Mutating an antibody Fv against a heavy-metal-associated domain

The target is an HMA domain-containing protein from Flavobacteriaceae.

Target sequence: MTHKYKISGMTCNGCRSTVEKALQGVEGVSNVEVNLQNEQAVIEMKQHVPVAKLQQALEETKGSYSIALPLEDEGSSQTI

Starting Fv, numbered sequentially along each chain: VH: EVQLVESGGGLVKPGGSLKLSCAASGFTSEPIMESWVRQTPEKRLEWVAMIIVYKGDIYYPDSVKGRFTISRDNAKNTLYLQMSSLRSEDTAMYYCARDHDEIPFGYWGQGTLVTVSA VL: DIQMTQSPASQSASLGESVTITCLASQTIRKGLAWYQQKPGKSPQLLIYAASKLADGVPSRFSGSGSGTKFSFKISSLQAEDFVSYYCQQAFSDTLTFGGGTKLEIK

Co-folded model of the target and the binder:
């Protein structure tokens, strides 16, 4: 199963790589693709992983990153 | 105590090849990303290659794409730049650079000079 | 690719004065900007990352600000060792680009 998330706090490709690695290490996650410009992560899961557990993994990095499901009022009607 | 040391620079004729090395020592963790950056005689800084170590993603600017190849030997903690089809505009001081934790490009080597001249 | 326009190319100032250097990006880079110092004969050294965060060991007289397309770098109370060259660099895209540099000279 695949879910799309908003990622905040990334400023560079090093930040993107750190976020990808942290999310990939979460139990139940099989694949992670992070896009810096779109502020988005596409995560494939073998089993449901709550967003809180994904956020916990980001908090273990040295960066100030956050993850959430997209909100309807982000100023765009596009579905991803 | 941490150190990046470039080597392999020298004088080469147009159309020639060189392979640069960057040996890292004293670091306690693997890098997130490593790059080659050059400084021209006019003191302009130009990025020429980057490798994201985690997945091995590699990036080049158009000016060197197809002519330069970045690679890394993880066991030796050494970064390489294979340069071919060299041109006079490739004359520069070549630096390797590495991230510091999650901070981009916190460490630089001292550089190795490449001169491309007929 | 994202062009970085750095100004001024050179600046004269006296000890104890303050100076400001500007970088303009051709499109938004949010806060993906770094500032480097380069002393003659040496490699660049990171001073500021993420537009405003000081690297470890960098004196507080150095500061950075900005977001989007316009960024400023300020040195307050200039010391003798500060009269060297400075570069901005965006790391927001897959293709990294530097500003043209600013040489700071003592009056």
């Amino acid at each position: 199963m695949t879910h799309k998330y908003k990622i905040s706090g990334m400023t560079c490709n090093g930040c993107r790589s750190t976020v990808e690695k942290a999310l990939q290490g979460v139990e139940g996650v099989s694949n992670v693709e992070v896009n810096l410009q779109n502020e988005q992560a596409v995560i494939e899961m073998k089993q449901h992983v709550p967003v809180a557990k994904l956020q916990q993994a980001l908090e273990e990095t040295k960066g100030s990153y956050s993850i959430a499901l997209p909100l309807e009022d982000e100023g765009s009607s596009q579905t991803i | 105590e941490v150190q990046l040391v470039e080597s392999g620079g020298g004088l080469v004729k147009p159309g020639g090849s060189l392979k640069l090395s960057c040996a890292a020592s004293g670091f306690t963790s693997e890098p997130i990303m490593e790059s080659w950056v050059r400084q021209t005689p006019e003191k302009r800084l130009e990025w020429v290659a980057m490798i994201i170590v985690y997945k091995g993603d590699i990036y080049y600017p158009d000016s060197v794409k197809g002519r330069f190849t970045i690679s890394r030997d993880n066991a030796k903690n050494t970064l390489y730049l294979q340069m071919s089809s060299l041109r006079s505009e490739d004359t520069a001081m070549y630096y390797c650079a590495r991230d510091h934790d999650e901070i981009p490009f916190g460490y630089w080597g001292q550089g190795t000079l490449v001169t491309v001249s007929a | 690719d994202i062009q970085m326009t750095q100004s001024p190319a050179s600046q004269s100032a006296s000890l104890g004065e303050s100076v400001t250097i500007t970088c303009l990006a051709s499109q938004t880079i949010r806060k993906g900007l770094a500032w480097y110092q380069q002393k003659p004969g040496k490699s660049p050294q990171l001073l500021i990352y993420a537009a405003s965060k000081l690297a470890d060991g960098v004196p507080s007289r150095f500061s950075g600000s900005g977001s989007g397309t316009k960024f400023s770098f300020k040195i307050s109370s200039l010391q003798a060792e500060d009269f060297v060259s400075y570069y901005c660099q965006q790391a927001f895209s897959d293709t990294l680009t530097f500003g043209g540099g600013t040489k700071l000279e003592i009056k």

All structures here are modelled, and every outcome is a prediction drawn from them rather than a measurement.

The first design changes heavy Met50 to Phe, Asp57 to Gln and Glu102 to Trp, and ranks worse than the starting parent sequence. Trp102 still lies against target Thr18 and Lys62, but lacks the glutamate's hydrogen bond to the target Gly63 backbone. Heavy Lys55 also loses its bond to the target Val32 backbone. The added packing apparently does not repay these polar losses.

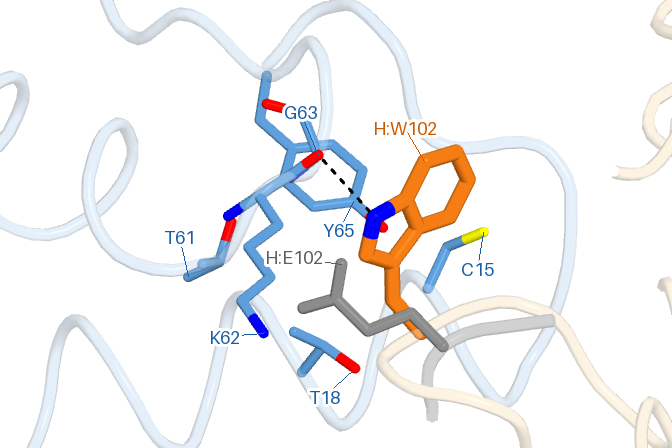
Heavy Glu102 to Trp near target Thr18, Lys62 and Gly63, with the old side chain gray, the new one orange and target residues blue. These views use one predicted model apiece and draw its polar contacts as dashes; a bond that most other predictions lack is treated as absent in the text.

With heavy Tyr54 to His and Asp57 to Asn, the Fv is predicted to bind far worse. In the parent sequence, Tyr54 rests on Glu20 and Lys21 of the target helix, while Asp57 only grazes target Arg16. The mutant has no reliable bound model, so a role for the smaller ring is conjecture.

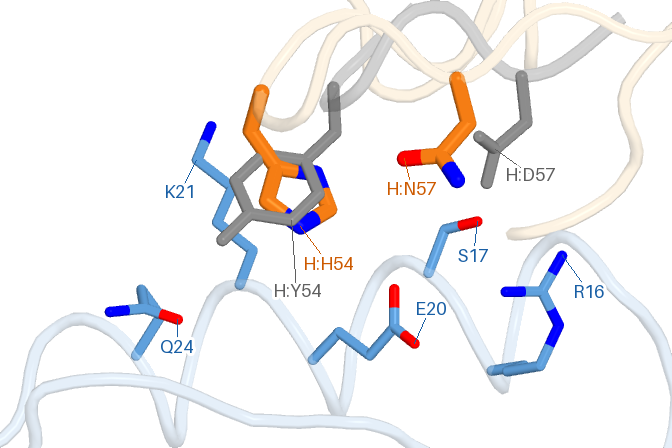
Heavy Tyr54 to His and Asp57 to Asn, beside target Arg16, Glu20 and Lys21.

Light Arg30 to Lys, Ala91 to Ser and Phe92 to Ile together leave the ranking about the same, and are not retained. Lys30 keeps the salt bridge to target Glu39 and shifts its backbone partner from target Leu36 to Gln37. Ile92 still covers target Leu36, and Ser91 hydrogen-bonds to the target Thr11 backbone. These loops seem to tolerate substitutes of similar chemistry.

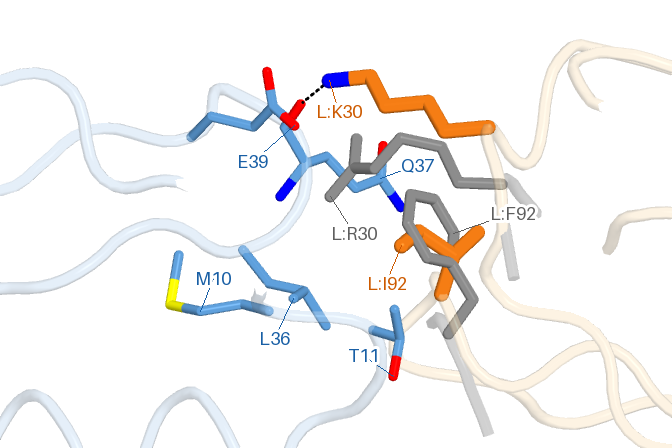
Light Arg30 to Lys and Phe92 to Ile, with target Thr11, Leu36, Gln37 and Glu39.

The next design combines heavy Tyr54 to Asn with Pro104 to Arg and ranks far worse. It removes both the ring on the target helix and the proline against target Cys12. Either could matter, but no dependable complex emerges to distinguish them.

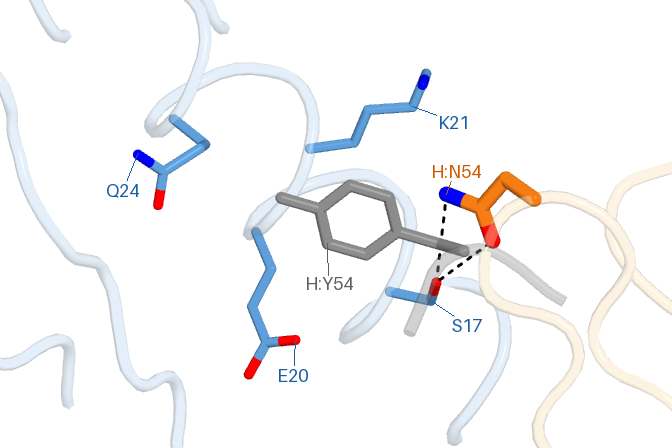
Heavy Tyr54 to Asn, near target Glu20 and Lys21.

Changing heavy Ile52 to Met and Tyr54 to Trp makes little difference to predicted binding, and the parent sequence stands. Met52 meets target Asn13 as isoleucine does. Trp54 preserves the contacts with target Glu20 and Lys21 and reaches Gln24, suggesting that either large aromatic ring can lie along these long side chains.

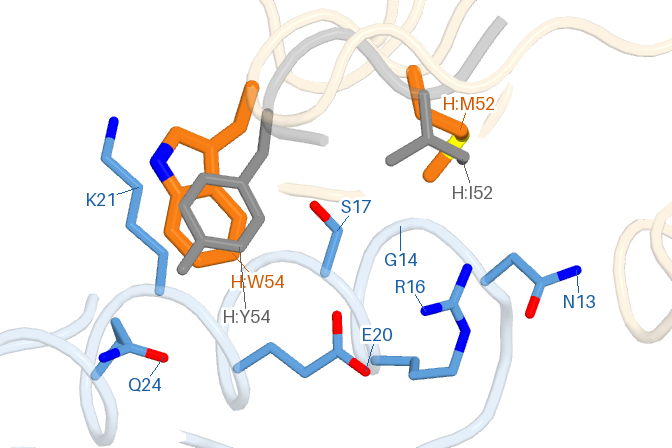
Heavy Tyr54 to Trp and Ile52 to Met, with target Asn13, Glu20, Lys21 and Gln24.

A design carrying heavy Met33 to Phe, light Arg30 to Tyr and light Gly32 to Ala ranks far worse. It gives up the charge that pairs with target Glu39 and adds bulk near target Gly14 and Thr11. Crowding and the missing salt bridge are plausible causes, though the binding mode is too uncertain to confirm them.

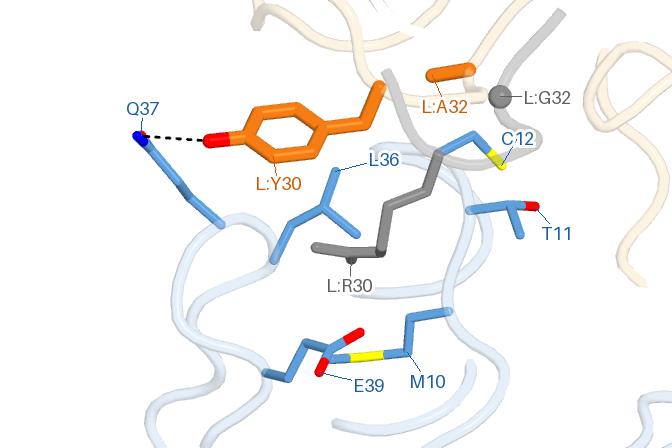
Light Arg30 to Tyr and Gly32 to Ala, near target Thr11, Leu36 and Glu39.

Heavy Ile32 to Leu, heavy Asp57 to Trp and light Ala91 to Ser also give a design predicted to bind far worse. Ile32 normally touches target Gly14, and the other two make only glancing contacts. Ser91 has already appeared without overall harm, which casts suspicion on the heavy mutations, but there is no trustworthy complex to inspect.

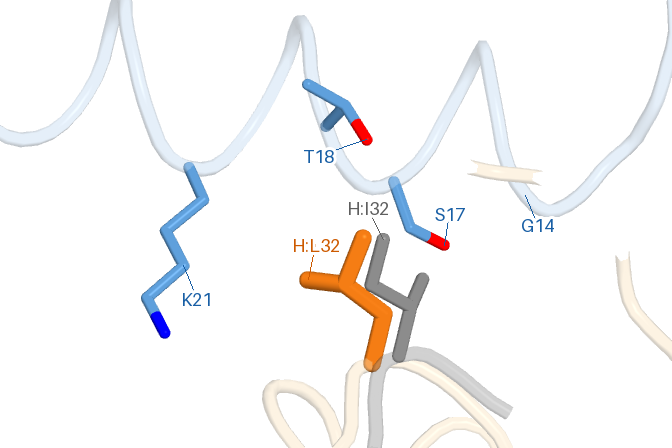
Heavy Ile32 to Leu, beside target Gly14, Ser17 and Thr18.

When heavy Tyr54 goes to Met, heavy Tyr59 to Pro and light Ser93 to Asn, the design ranks far worse and finds no convincing placement. Methionine lacks the flat face that Tyr54 offers the target helix. Proline may also distort the heavy backbone, and light position 93 normally bonds through its backbone to target Asn13.

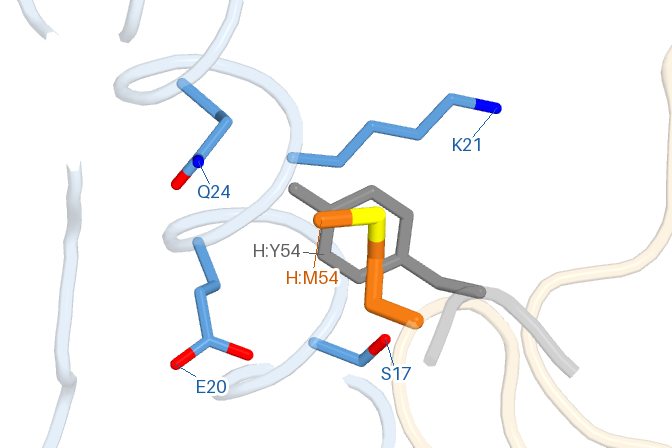
Heavy Tyr54 to Met, with target Glu20, Lys21 and Gln24.

Predicted binding is again far worse with heavy Tyr54 to Arg, heavy Asp101 to Glu and light Arg30 to Ile. Glu101 retains the charge that pairs with target Lys62, but Ile30 cannot form a salt bridge to target Glu39, and the ring at 54 is gone. Without a credible bound structure, these effects cannot be separated.

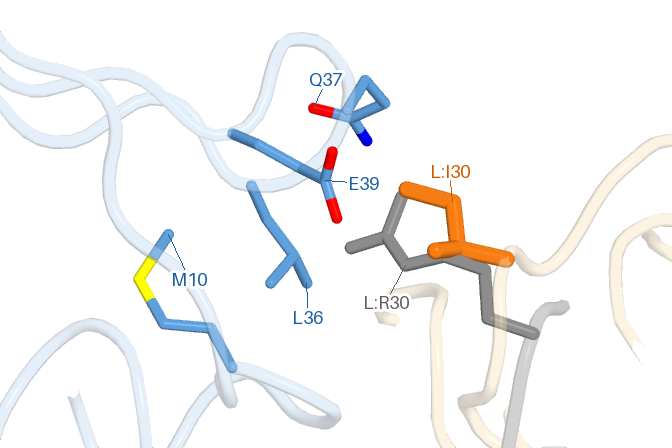
Light Arg30 to Ile, near target Leu36, Gln37 and Glu39.

The design with heavy Ile32 to Leu, Ile52 to Asp and Asp101 to Gly ranks better and becomes the parent sequence. Leu32 sits on target Ser17 and Thr18 instead of Gly14. Asp52 trades packing against target Asn13 for a salt bridge to Arg16 and a hydrogen bond to Ser17, despite the like charge of target Glu20 nearby. Heavy Met33 settles onto target Asn13 and Ser17, and heavy Lys55 gains a salt bridge to target Glu33. Together these seem to outweigh the loss of Asp101's salt bridge to target Lys62. Leu32, earlier part of a poorly ranked design, is evidently acceptable in this company.

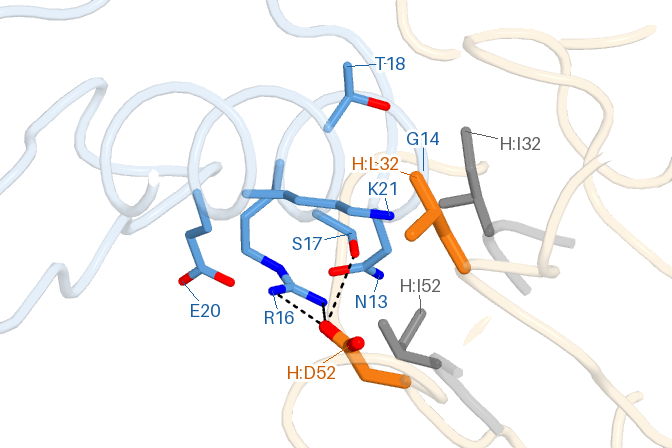
Heavy Ile32 to Leu and Ile52 to Asp, with target Arg16, Ser17, Thr18 and Glu20.

Heavy Lys55 to Glu, heavy Gly101 to Asp and light Asp94 to Tyr yield a design that ranks far worse than this new parent sequence. Lys55 pairs with target Glu20 and Glu33 and bonds to the Val32 backbone; Glu55 does none of this and faces Glu20 with a like charge. The reversal probably costs more than is gained from Asp101 rejoining target Lys62 and Tyr94 covering target Asn13 and Arg16.

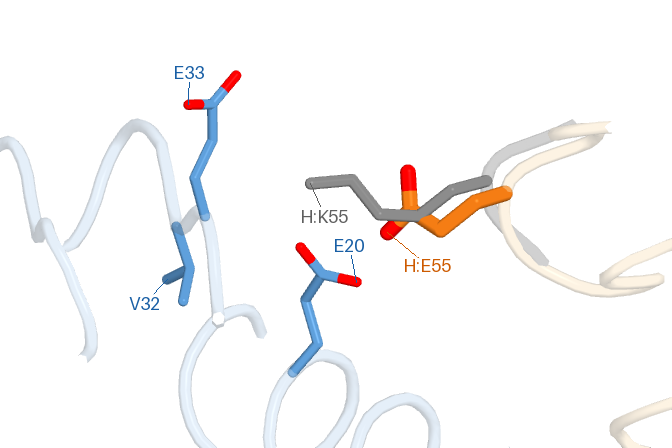
Heavy Lys55 to Glu, facing target Glu20, Val32 and Glu33.

With heavy His100 to Asp and Ile103 to Arg, the Fv is predicted to bind better, and both mutations join the parent sequence. Neither position touches the target consistently, before or after, so contacts do not explain the gain. The opposite charges might help shape the third heavy loop, but that is speculation.

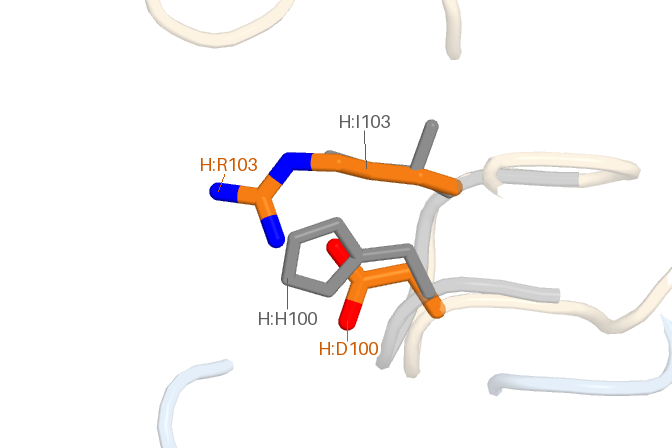
Heavy His100 to Asp and Ile103 to Arg, with no target residue close enough to be drawn.

Pairing heavy Leu32 to Tyr with light Gly32 to Thr makes the design rank far worse. Tyr32 keeps leucine's contacts with target Ser17 and Thr18, and Thr32 presses on target Thr11, which glycine only brushes. Heavy Met33, however, leaves target Ser17. The larger side chains may disturb the seating of the Fv even as they add contact.

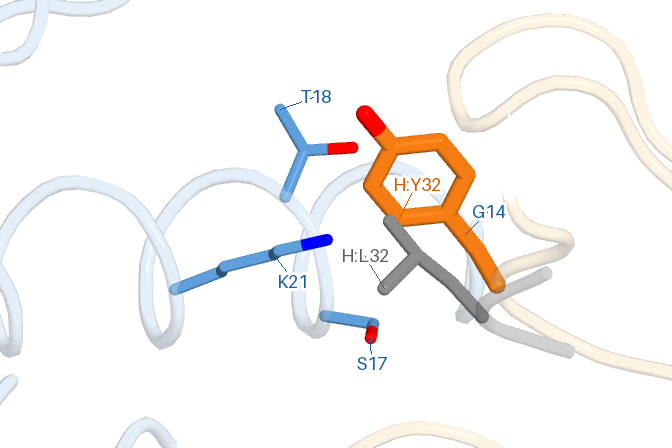
Heavy Leu32 to Tyr, beside target Ser17 and Thr18.

A design with heavy Met33 to Trp, heavy Glu102 to Val and light Phe92 to Thr is predicted to bind far worse. Trp33 hydrogen-bonds to target Ser17 and the Asn13 backbone, and Val102 lies against target Lys62. Thr92, though, loses both the packing and the backbone hydrogen bond that Phe92 makes with target Gln37, and light Arg30 releases the target Leu36 backbone. A loosened light-chain contact is one possible explanation.

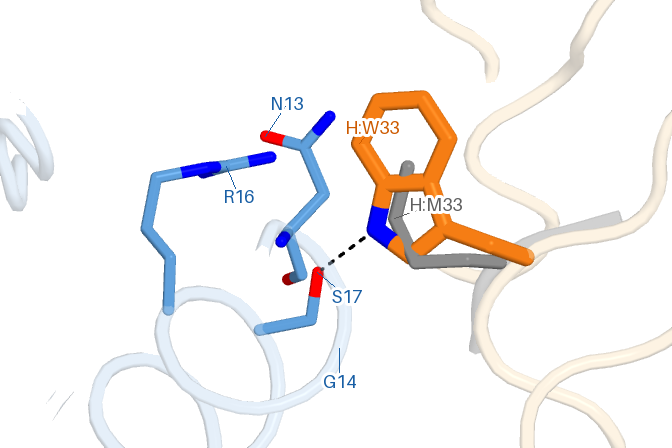
Heavy Met33 to Trp, near target Asn13 and Ser17.

Heavy Lys55 to Thr, light Ala50 to Thr and light Ala91 to Asn together rank far worse. Short, neutral Thr55 forfeits the salt bridges to target Glu20 and Glu33 and the bond to the Val32 backbone, probably the main cost. Thr50 also makes less contact with target Thr11 than alanine does. Asn91 stays on target Cys12 and adds a backbone hydrogen bond to Asn13 without rescuing the design.

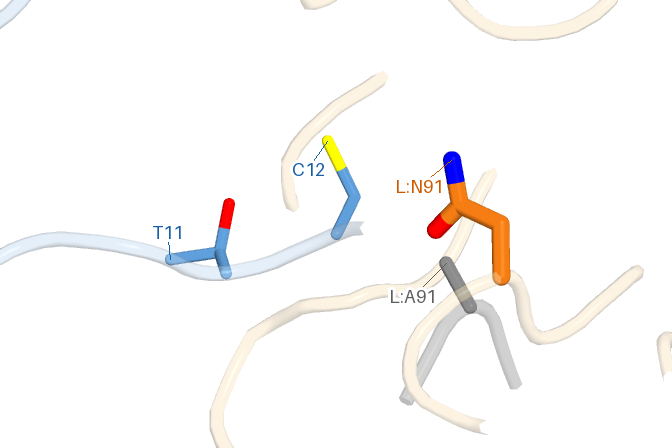
Light Ala91 to Asn, with target Thr11 and Cys12.

The combination of heavy Glu30 to Asn, light Arg30 to Phe and light Gly32 to Ser ranks worse. Arg30 hydrogen-bonds to the backbone of target Leu36 and Gln37 and rests on Glu39, whereas Phe30, with no side-chain donor, makes no lasting contact. Ser32's new bond to the target Thr11 backbone seems insufficient compensation. The heavy mutation removes only a faint touch on target Lys21.

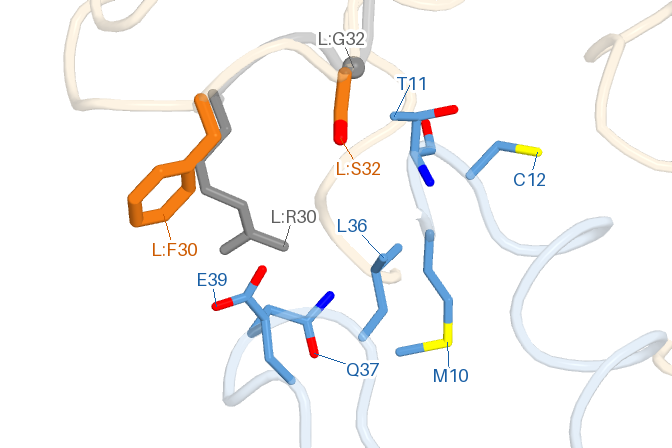
Light Arg30 to Phe and Gly32 to Ser, near target Thr11, Leu36, Gln37 and Glu39.

Changing heavy Lys55 to Arg and light Ala91 to Met gives a design predicted to bind worse. Arg55 keeps the salt bridge to target Glu20 but loses Glu33, bonds to the backbone of Val34 instead of Val32, and approaches the positive Arg16. Met91 still touches target Cys12, while light Ser93 loses its bond to target Asn13. Positive charge alone may not suffice at 55, although Met91 could share the cost.

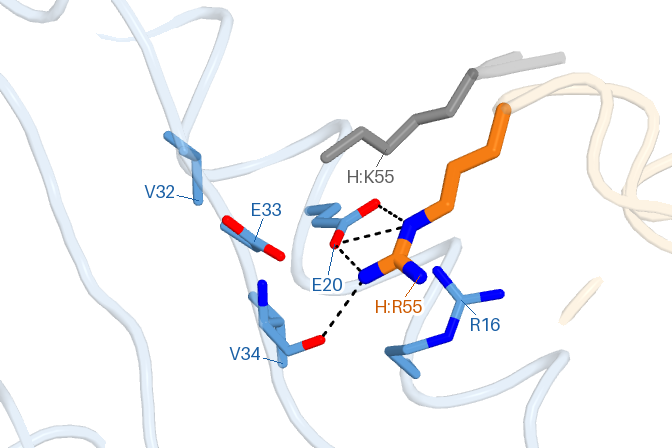
Heavy Lys55 to Arg, among target Arg16, Glu20, Val32, Glu33 and Val34.

With heavy Met33 to Arg, heavy Gly101 to Glu and light Lys31 to Ile, the design ranks far worse. Glu101 gains hydrogen bonds to the backbone of target Lys62 and Gly63, and Ile31 meets target Thr11. Arg33 retains contact with target Asn13 and Ser17 but brings a positive charge close to Arg16. That repulsion may contribute, as may light Arg30 losing its bond to target Gln37 and light Ala91 leaving target Cys12.

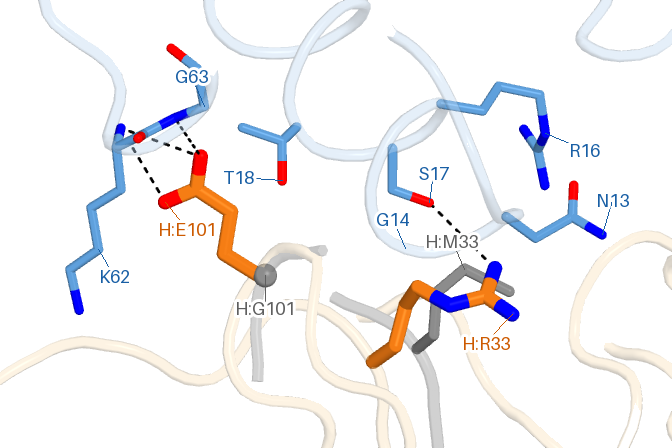
Heavy Gly101 to Glu and Met33 to Arg, with target Asn13, Arg16, Ser17, Lys62 and Gly63.

The best design overall carries heavy Ile32 to Leu, Ile52 to Asp, His100 to Asp, Asp101 to Gly and Ile103 to Arg, with the light chain unchanged. It ranks far better than the start, and its interface is modelled with confidence.

Final sequence: VH: EVQLVESGGGLVKPGGSLKLSCAASGFTSEPLMESWVRQTPEKRLEWVAMIDVYKGDIYYPDSVKGRFTISRDNAKNTLYLQMSSLRSEDTAMYYCARDDGERPFGYWGQGTLVTVSA VL: DIQMTQSPASQSASLGESVTITCLASQTIRKGLAWYQQKPGKSPQLLIYAASKLADGVPSRFSGSGSGTKFSFKISSLQAEDFVSYYCQQAFSDTLTFGGGTKLEIK

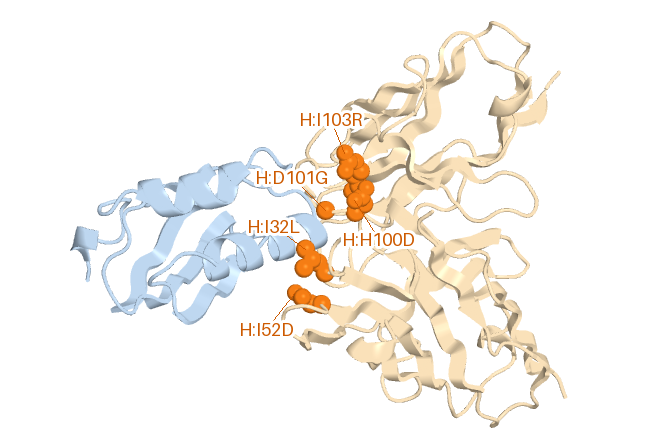
The whole final complex, with the target pale blue, the binder pale orange and side chains that differ from the start as orange spheres.

Because every design changes several residues, preferences at single positions remain inferences. Along the target helix, the predictions favor moderate aliphatic side chains, heavy Leu32 and Met33, over Asn13, Ser17 and Thr18, and a large aromatic at heavy 54 against Lys21 and Gln24. They also favor matched charges: heavy Asp52 for target Arg16, and heavy Lys55 for target Glu20, Glu33 and the Val32 backbone. A salt bridge to target Lys62 appears dispensable, with glycine serving at heavy 101, while heavy Asp100 and Arg103 help as a pair without steady contact.

On the light chain, the predictions favor a long basic residue at 30 for target Leu36, Gln37 and Glu39, a sizeable hydrophobic one at 92, and small residues at 32, 50 and 91 around target Thr11 and Cys12, with the Ser93 backbone bonding to target Asn13. They argue against removing the positive charge at heavy 55 or light 30, losing the large ring at heavy 54, placing another positive charge beside target Arg16, and adding bulk at heavy 33 or light 32.